The target is a RelE/StbE family mRNA interferase toxin from a type II toxin-antitoxin system of Turicimonas muris, with the sequence: MKEFVASSRLKKDIKLAKKRHKDLTLFKEIVRLLMSEQPLPASVKDHLLIGNWAGYRELHLEPDFLFIYENRPEQIYGIRLGSHSDLF

The starting design is a 65-residue minibinder: QNIDFSPYRNLDKITDEQYAELLAMAAVLRVESQGDSDEAIQAFANLLMVETAIDAYRLKKRAEQ

The two are predicted to dock like this:
């Protein structure tokens, strides 16, 4: 499996999501699929970012609940988790 | 808390003894990951790795049945 590494900013994002009582069930499932290199559900619309975010991927856990990560050879590097207004 | 996950890197080679260890680790981490402290967030991240190894072992065992 690939290692999961949460950036310092992602740890703060998770903390905030827990304080807001967000359901993290799908987030946990998606990270486990990424670590085990299994296909993601098409519904999360996982895609490459461009421009200033080139090299990162984004997916939608909910319409306005996003996960930004980097798929590295030996690790899934988690960047951000939150709404569009939290992240941008 | 740093946990060494290198013994579980190959999801196809998780032994029955390692699975028992992973179950014990998951039970502790589920308790430690409650709340929103810095320690709870690290336990949350560690639990994701432990649960991935558990799921892989269970899928392999079901395919062998």
């Amino acid at each position: 499996m690939k290692e999961f590494v949460a950036s310092s900013r992602l740890k703060k994002d998770i903390k905030l999501a827990k304080k807001r009582h967000k359901d993290l069930t799908l987030f946990k499932e998606i990270v486990r699929l990424l670590m085990s290199e299994q296909p993601l559900p098409a519904s999360v619309k996982d895609h490459l970012l461009i421009g200033n975010w080139a090299g990162y991927r984004e997916l939608h856990l909910e319409p306005d609940f996003l996960f930004i990560y980097e798929n590295r050879p030996e690790q899934i590097y988690g960047i951000r988790l939150g709404s569009h207004s939290d992240l941008f | 808390q740093n946990i060494d996950f290198s013994p579980y890197r190959n999801l196809d080679k998780i032994t029955d003894e390692q699975y028992a260890e992973l179950l014990a680790m998951a039970a502790v981490l589920r308790v430690e990951s409650q709340g929103d402290s810095d320690e709870a967030i690290q336990a949350f991240a560690n639990l994701l790795m432990v649960e991935t190894a558990i799921d892989a072992y269970r899928l392999k065992k079901r395919a062998e049945q």

The target site combines nonpolar residues, including Met1, Phe4, Ile14, Leu24, Phe27, Val31 and Met35, with basic ones, including Lys11, Lys15, Lys18, Lys28 and Arg32. The binder meets it mainly through helix 2. All structures here are models, and the effects on binding are computed estimates that no experiment has tested. Each trial mutates the incumbent, the best binder design so far, and is compared with it.

## Trial 1: Position 44

Alanine in place of Phe44 removes a helix 2 ring that rests against target Ile14, Leu24, Phe27 and Lys28. The variant ranks far lower. No reliable bound structure emerges, probably because a methyl group cannot cover this nonpolar patch.

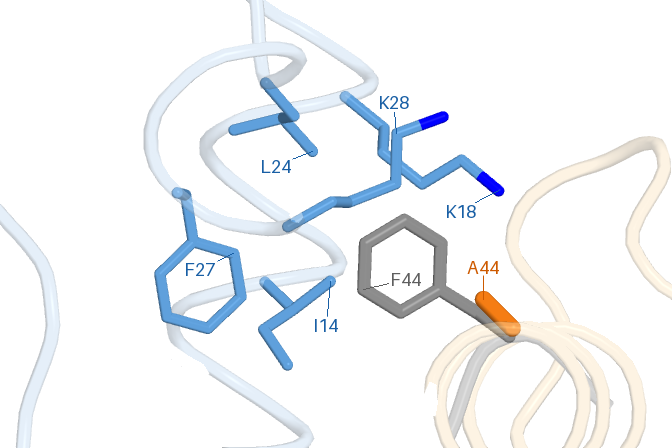
Alanine (orange) in place of Phe44 (gray) is overlaid on the incumbent's pose, with target Ile14, Leu24, Phe27 and Lys28 in blue. The close-ups each come from a single predicted structure, whose polar contacts are dashed; the discussion ignores those that don't recur across predictions.

## Trial 2: Position 48

Methionine goes in place of Leu48, which contacts target Phe4, Lys28 and Val31 from helix 2. The mutation is computed to be unfavorable. Methionine reaches the same residues, so the contacts do not explain the loss, although its flexibility may carry a cost.

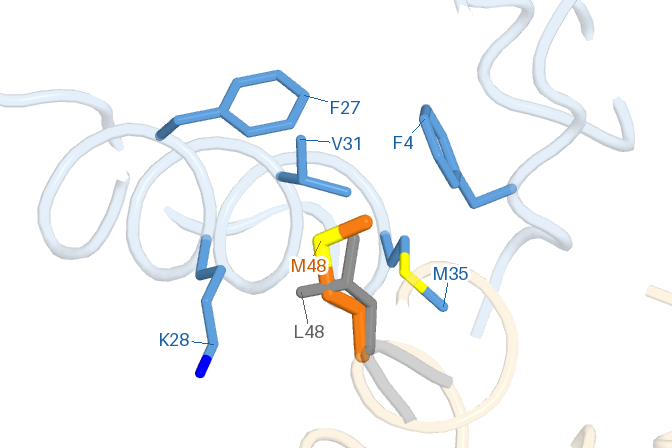
Methionine in place of Leu48 is shown with target Phe4, Lys28 and Val31.

## Trial 3: Position 55

Glutamate in place of Asp55 lengthens a helix 2 side chain that forms a salt bridge with target Arg32. The ranking is essentially unchanged, and the incumbent stays. Glutamate makes no persistent target contact, suggesting that this bridge contributes little.

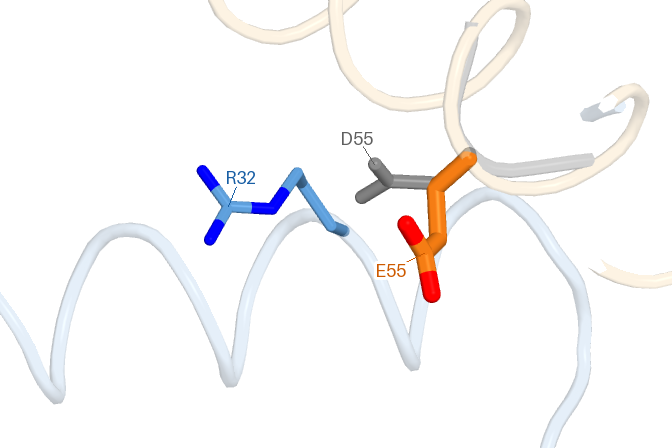
Glutamate in place of Asp55 is shown with target Arg32.

## Trial 4: Positions 11, 38, 48 and 49

This variant has isoleucine in place of Leu11, glutamine in place of Asp38, aspartate in place of Leu48 and asparagine in place of Met49. Loop residue Leu11 touches target Met1 and Ser36. On helix 2, Asp38 pairs with target Lys15, Leu48 meets Phe4, Lys28 and Val31, and Met49 meets Glu3 and Met35. The combination is far inferior by the score and cannot be placed reliably on the target. A charge at nonpolar position 48 is a plausible cause, but no mutation is isolated.

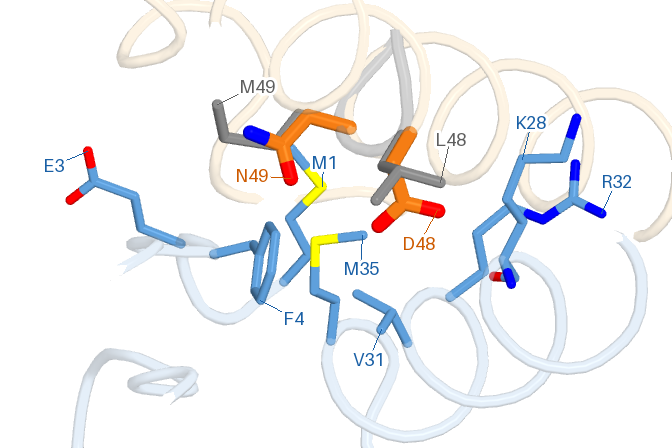
Aspartate in place of Leu48 and asparagine in place of Met49 are overlaid on the incumbent's pose near target Phe4, Val31 and Met35.

## Trial 5: Positions 8, 44, 48 and 52

The mutations are valine in place of Tyr8, isoleucine in place of Phe44, glutamate in place of Leu48 and leucine in place of Thr52. Tyr8 grazes target Met1 from a loop, Phe44 and Leu48 cover the nonpolar surface around target Phe27 and Phe4, and Thr52 on helix 2 touches target Met1 and Met35. The variant is expected to be a much weaker binder. Its placement is uncertain; the lost ring and the added charge may both contribute.

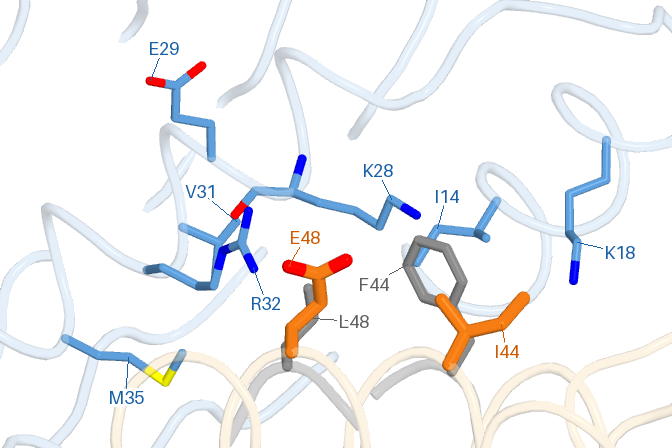
Glutamate in place of Leu48 and isoleucine in place of Phe44 are overlaid on the incumbent's pose near target Ile14, Lys28 and Val31.

## Trial 6: Position 8

Glutamate in place of Tyr8 alters the loop residue that only brushes target Met1. This design ranks far lower, and its bound position is unresolved. So slight a contact does not explain the result; the tyrosine may instead support the binder's own fold.

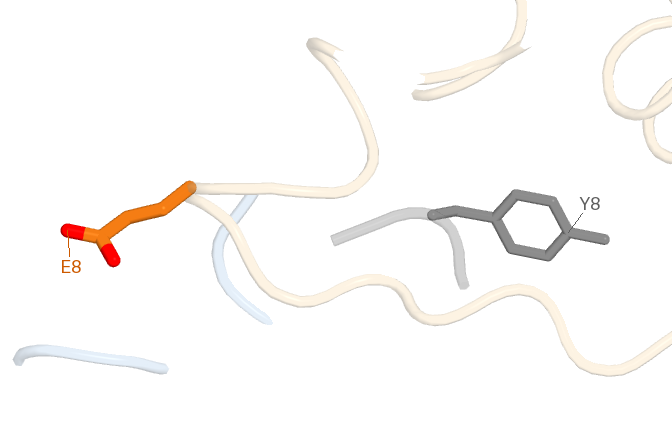
Glutamate in place of Tyr8 is overlaid on the incumbent's pose, with no target residue close enough to draw.

## Trial 7: Positions 8, 9, 36 and 44

The loops receive phenylalanine in place of Tyr8 and tryptophan in place of both Arg9 and Asp36, while helix 2 receives tyrosine in place of Phe44. Tyr8 grazes target Met1, Arg9 shares a backbone hydrogen bond with that methionine, Asp36 touches target Lys19, and Phe44 covers the patch around target Phe27. The set is computed to be strongly unfavorable and yields no dependable complex. Bulkier loops or a hydroxyl in the nonpolar patch could be responsible.

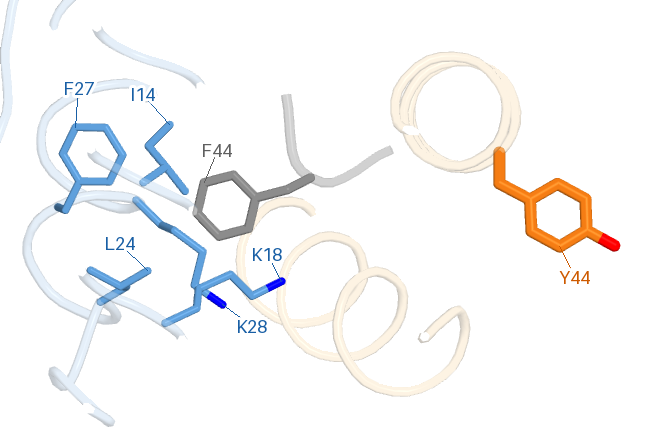
Tyrosine in place of Phe44 is overlaid on the incumbent's pose near target Ile14, Leu24 and Phe27.

## Trial 8: Position 49

Asparagine goes in place of Met49, which lies against target Glu3 and Met35. The variant ranks far higher and becomes the incumbent. Asn49 hydrogen-bonds to the backbone of target Phe4 and contacts both Phe4 and Met35. Binder Phe5 and Ala53 now reach target Glu3 and Met1, respectively, while Leu11 leaves target Ser36. The short amide probably anchors the helix by satisfying an exposed backbone group on the target strand, a benefit apparently masked by the other mutations in trial 4.

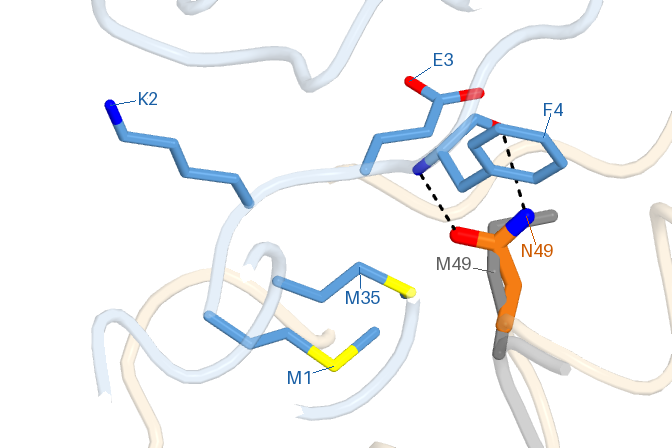
Asparagine in place of Met49 is shown with target Glu3, Phe4 and Met35.

## Trial 9: Position 44

Alanine in place of Phe44 is now tested alongside Asn49, where the ring touches target Ile14, Lys18, Leu24, Phe27 and Lys28. The variant is inferior by the score. Alanine has no lasting contact, and binder Ser33 and Asp36 lose their hold on target Lys18 and Lys19. The drop is smaller than in trial 1, perhaps because Asn49 helps keep the binder in position.

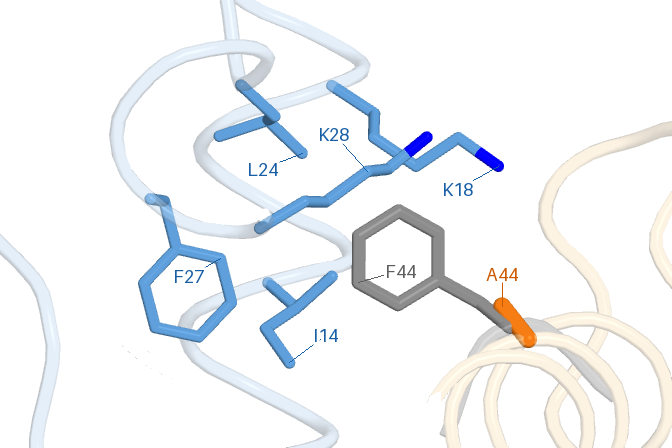
Alanine in place of Phe44 is shown with target Ile14, Lys18, Leu24 and Phe27.

## Trial 10: Position 45

Valine in place of Ala45 enlarges a helix 2 residue that touches target Phe4. The mutation is computed to be favorable and is carried forward. Valine reaches target Ala6 as well as Phe4, and likely fills spare room beside the strand. Binder Arg9 gains a salt bridge with target Glu3, while Leu48 loses contact with target Val31.

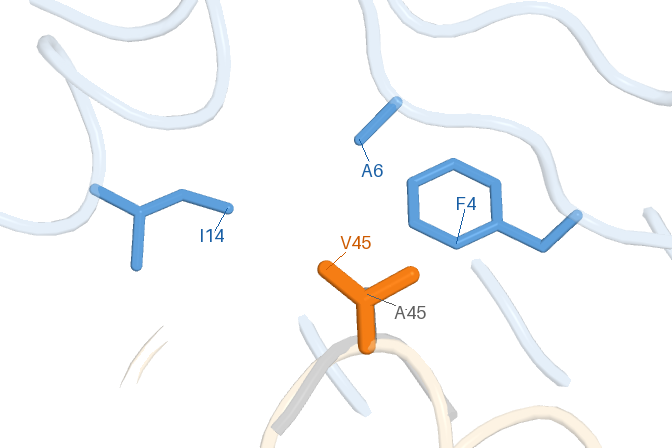
Valine in place of Ala45 is shown with target Phe4, Ala6 and Ile14.

## Trial 11: Position 48

Isoleucine goes in place of Leu48, which now touches target Phe4 and Lys28. The two designs rank about equally, so leucine stays. Isoleucine keeps these contacts and regains target Val31, suggesting that either branched nonpolar shape fits.

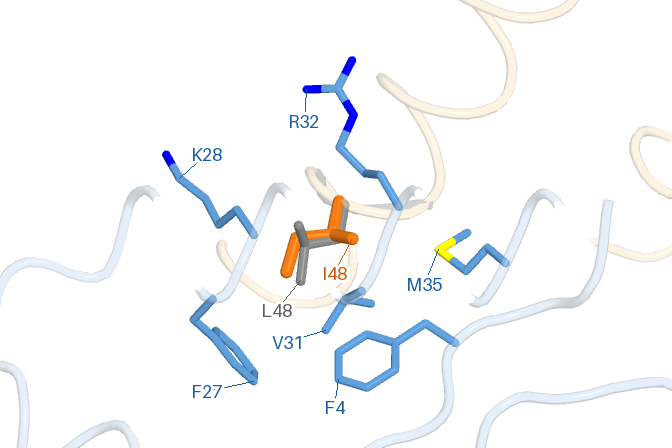
Isoleucine in place of Leu48 is shown with target Phe4, Lys28 and Val31.

## Trial 12: Position 52

Tryptophan in place of Thr52 puts a large ring where threonine meets target Met1 and Met35. A weaker binder is expected. Tryptophan touches both methionines, but binder Asn49 loses target Met35 and Ala53 loses target Met1, so the ring probably crowds out its neighbors.

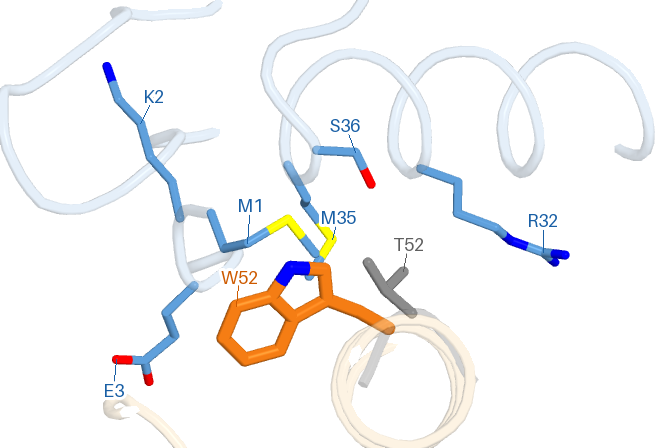
Tryptophan in place of Thr52 is shown with target Met1 and Met35.

## Trial 13: Position 48

Aspartate in place of Leu48 introduces a charge where leucine contacts target Phe4 and Lys28. The variant ranks far lower. Aspartate still touches Lys28 and forms a salt bridge with target Arg32, but leaves Phe4. Binder Glu51 gains a bridge to target Lys28, and Arg9 loses its bridge to target Glu3. The new ion pairs apparently cannot repay the lost nonpolar contact and the cost of stripping water from a carboxylate.

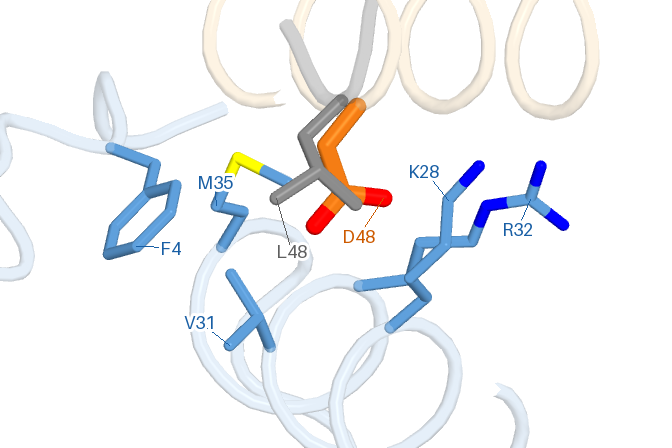
Aspartate in place of Leu48 is shown with target Phe4, Lys28 and Arg32.

## Trial 14: Positions 31, 44, 49 and 52

The binder takes glutamate in place of its own Val31, serine in place of Phe44, methionine in place of Asn49 and isoleucine in place of Thr52. That valine, on helix 1, has no regular target partner. Phe44 covers the patch around target Phe27, Asn49 bonds to the target Phe4 backbone, and Thr52 meets target Met1 and Met35. The variant is comparable by the score and is not retained.

The binder shifts on the target. Ser44 makes a backbone hydrogen bond to target Lys18, Met49 touches target Phe4, and Ile52 meets target Lys28, Val31 and Arg32, while Glu31 remains unengaged. Leu11 gains target Arg32 and Met35, Ser33 switches from target Lys18 to Lys15, and Gly35 and Arg9 lose their links to target Lys18 and Glu3. This different arrangement may offset the loss of Phe44 and Asn49.

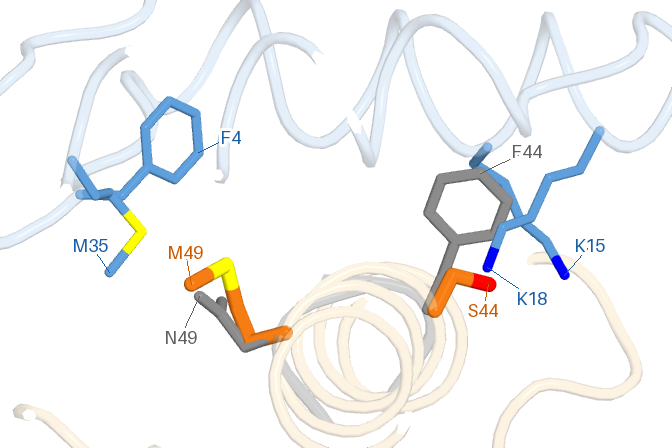
Serine in place of Phe44 and methionine in place of Asn49 appear near target Phe4, Lys15, Lys18 and Met35, with the incumbent overlaid on the new pose.

## Trial 15: Position 34

Lysine in place of Gln34 changes a loop residue without a stable target contact. The mutation is computed to be roughly neutral and is not kept. Lysine also finds no partner, probably because the position faces solvent.

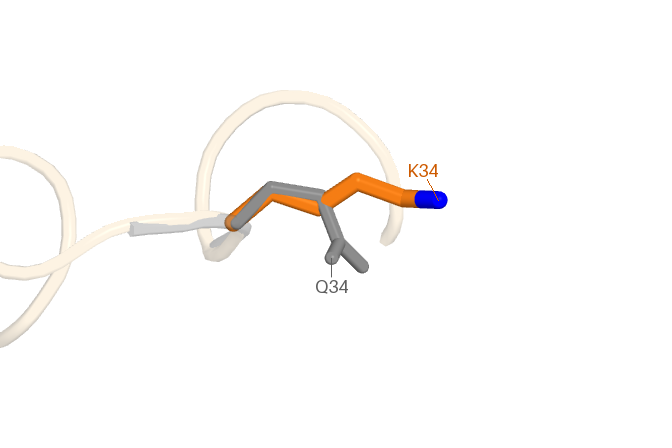
Lysine in place of Gln34 is shown, with no target residue close enough to draw.

## Trial 16: Positions 38, 49, 53 and 55

Helix 2 receives leucine in place of Asp38, tyrosine in place of Asn49, serine in place of Ala53 and glutamate in place of Asp55. The aspartates pair with target Lys15 and Arg32, respectively, Asn49 bonds to target Phe4, and Ala53 touches target Met1. By the score, the result is far inferior. Leu38 loses its partner, Tyr49 lies against target Met1 and Met35 without the backbone bond, and Ser53 and Glu55 only graze their former partners. Leu48 regains target Val31, but Arg9 and Phe44 lose target Glu3 and Lys18. Losing the Asn49 bond is a likely contributor, though its share cannot be separated.

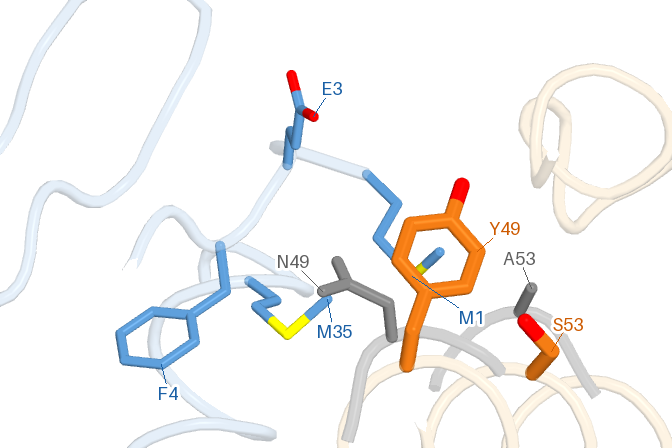
Tyrosine in place of Asn49 and serine in place of Ala53 are shown with target Met1, Phe4 and Met35.

## Trial 17: Positions 48, 53, 55 and 60

Helix 2 takes isoleucine in place of both Leu48 and Ala53, leucine in place of Asp55 and arginine in place of Lys60. Leu48 touches target Phe4 and Lys28, Ala53 touches target Met1, Asp55 pairs with target Arg32, and Lys60 has no consistent partner. The variant ranks higher and becomes the incumbent.

Ile48 adds target Val31, Ile53 retains target Met1, and neither Leu55 nor Arg60 engages the target steadily. Thr52 gains target Arg32, while Arg9 loses its bridge to target Glu3. Since Ile48 alone is neutral in trial 11, the gain probably involves the other mutations, perhaps through a larger nonpolar surface at position 53, but none is isolated.

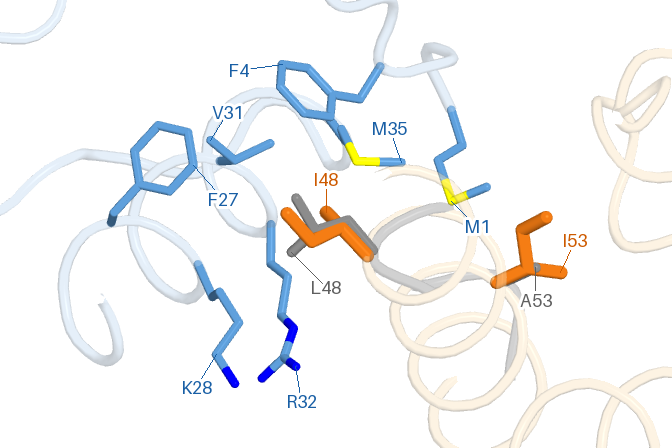
Isoleucine in place of both Leu48 and Ala53 is shown with target Met1, Phe4, Lys28 and Val31.

## The final design and the target's preferences

The trial 17 design is the best overall and ranks far higher than the start, with a confidently predicted interface. It carries Val45, Ile48, Asn49, Ile53, Leu55 and Arg60: QNIDFSPYRNLDKITDEQYAELLAMAAVLRVESQGDSDEAIQAFVNLINVETIILAYRLRKRAEQ

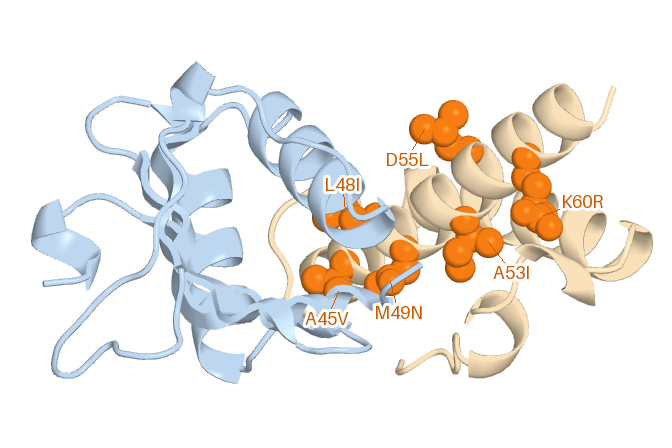
The final complex shows the target in pale blue and the binder in pale orange, with side chains that differ from the start as orange spheres.

The predictions favor a helix that covers the target's nonpolar surface and hydrogen-bonds to its strand. The clearest preferences are asparagine at binder position 49 for the target Phe4 backbone, phenylalanine at 44 for target Ile14, Leu24 and Phe27, valine at 45 for target Phe4 and Ala6, and leucine or isoleucine at 48. Threonine suits 52 better than tryptophan does, and isoleucine at 53 is compatible with target Met1. Around this core, binder Asp38, Gln42 and Glu51 make polar contacts with target Lys15, Lys11 and Arg32, respectively, although none is tested alone. The Asp55 salt bridge appears dispensable.

The predictions disfavor an acidic residue at 48, even one that gains a salt bridge, and removal of the Phe44 ring without compensating changes. They also disfavor glutamate in place of binder Tyr8, which shows that a residue with little target contact is not necessarily free to change.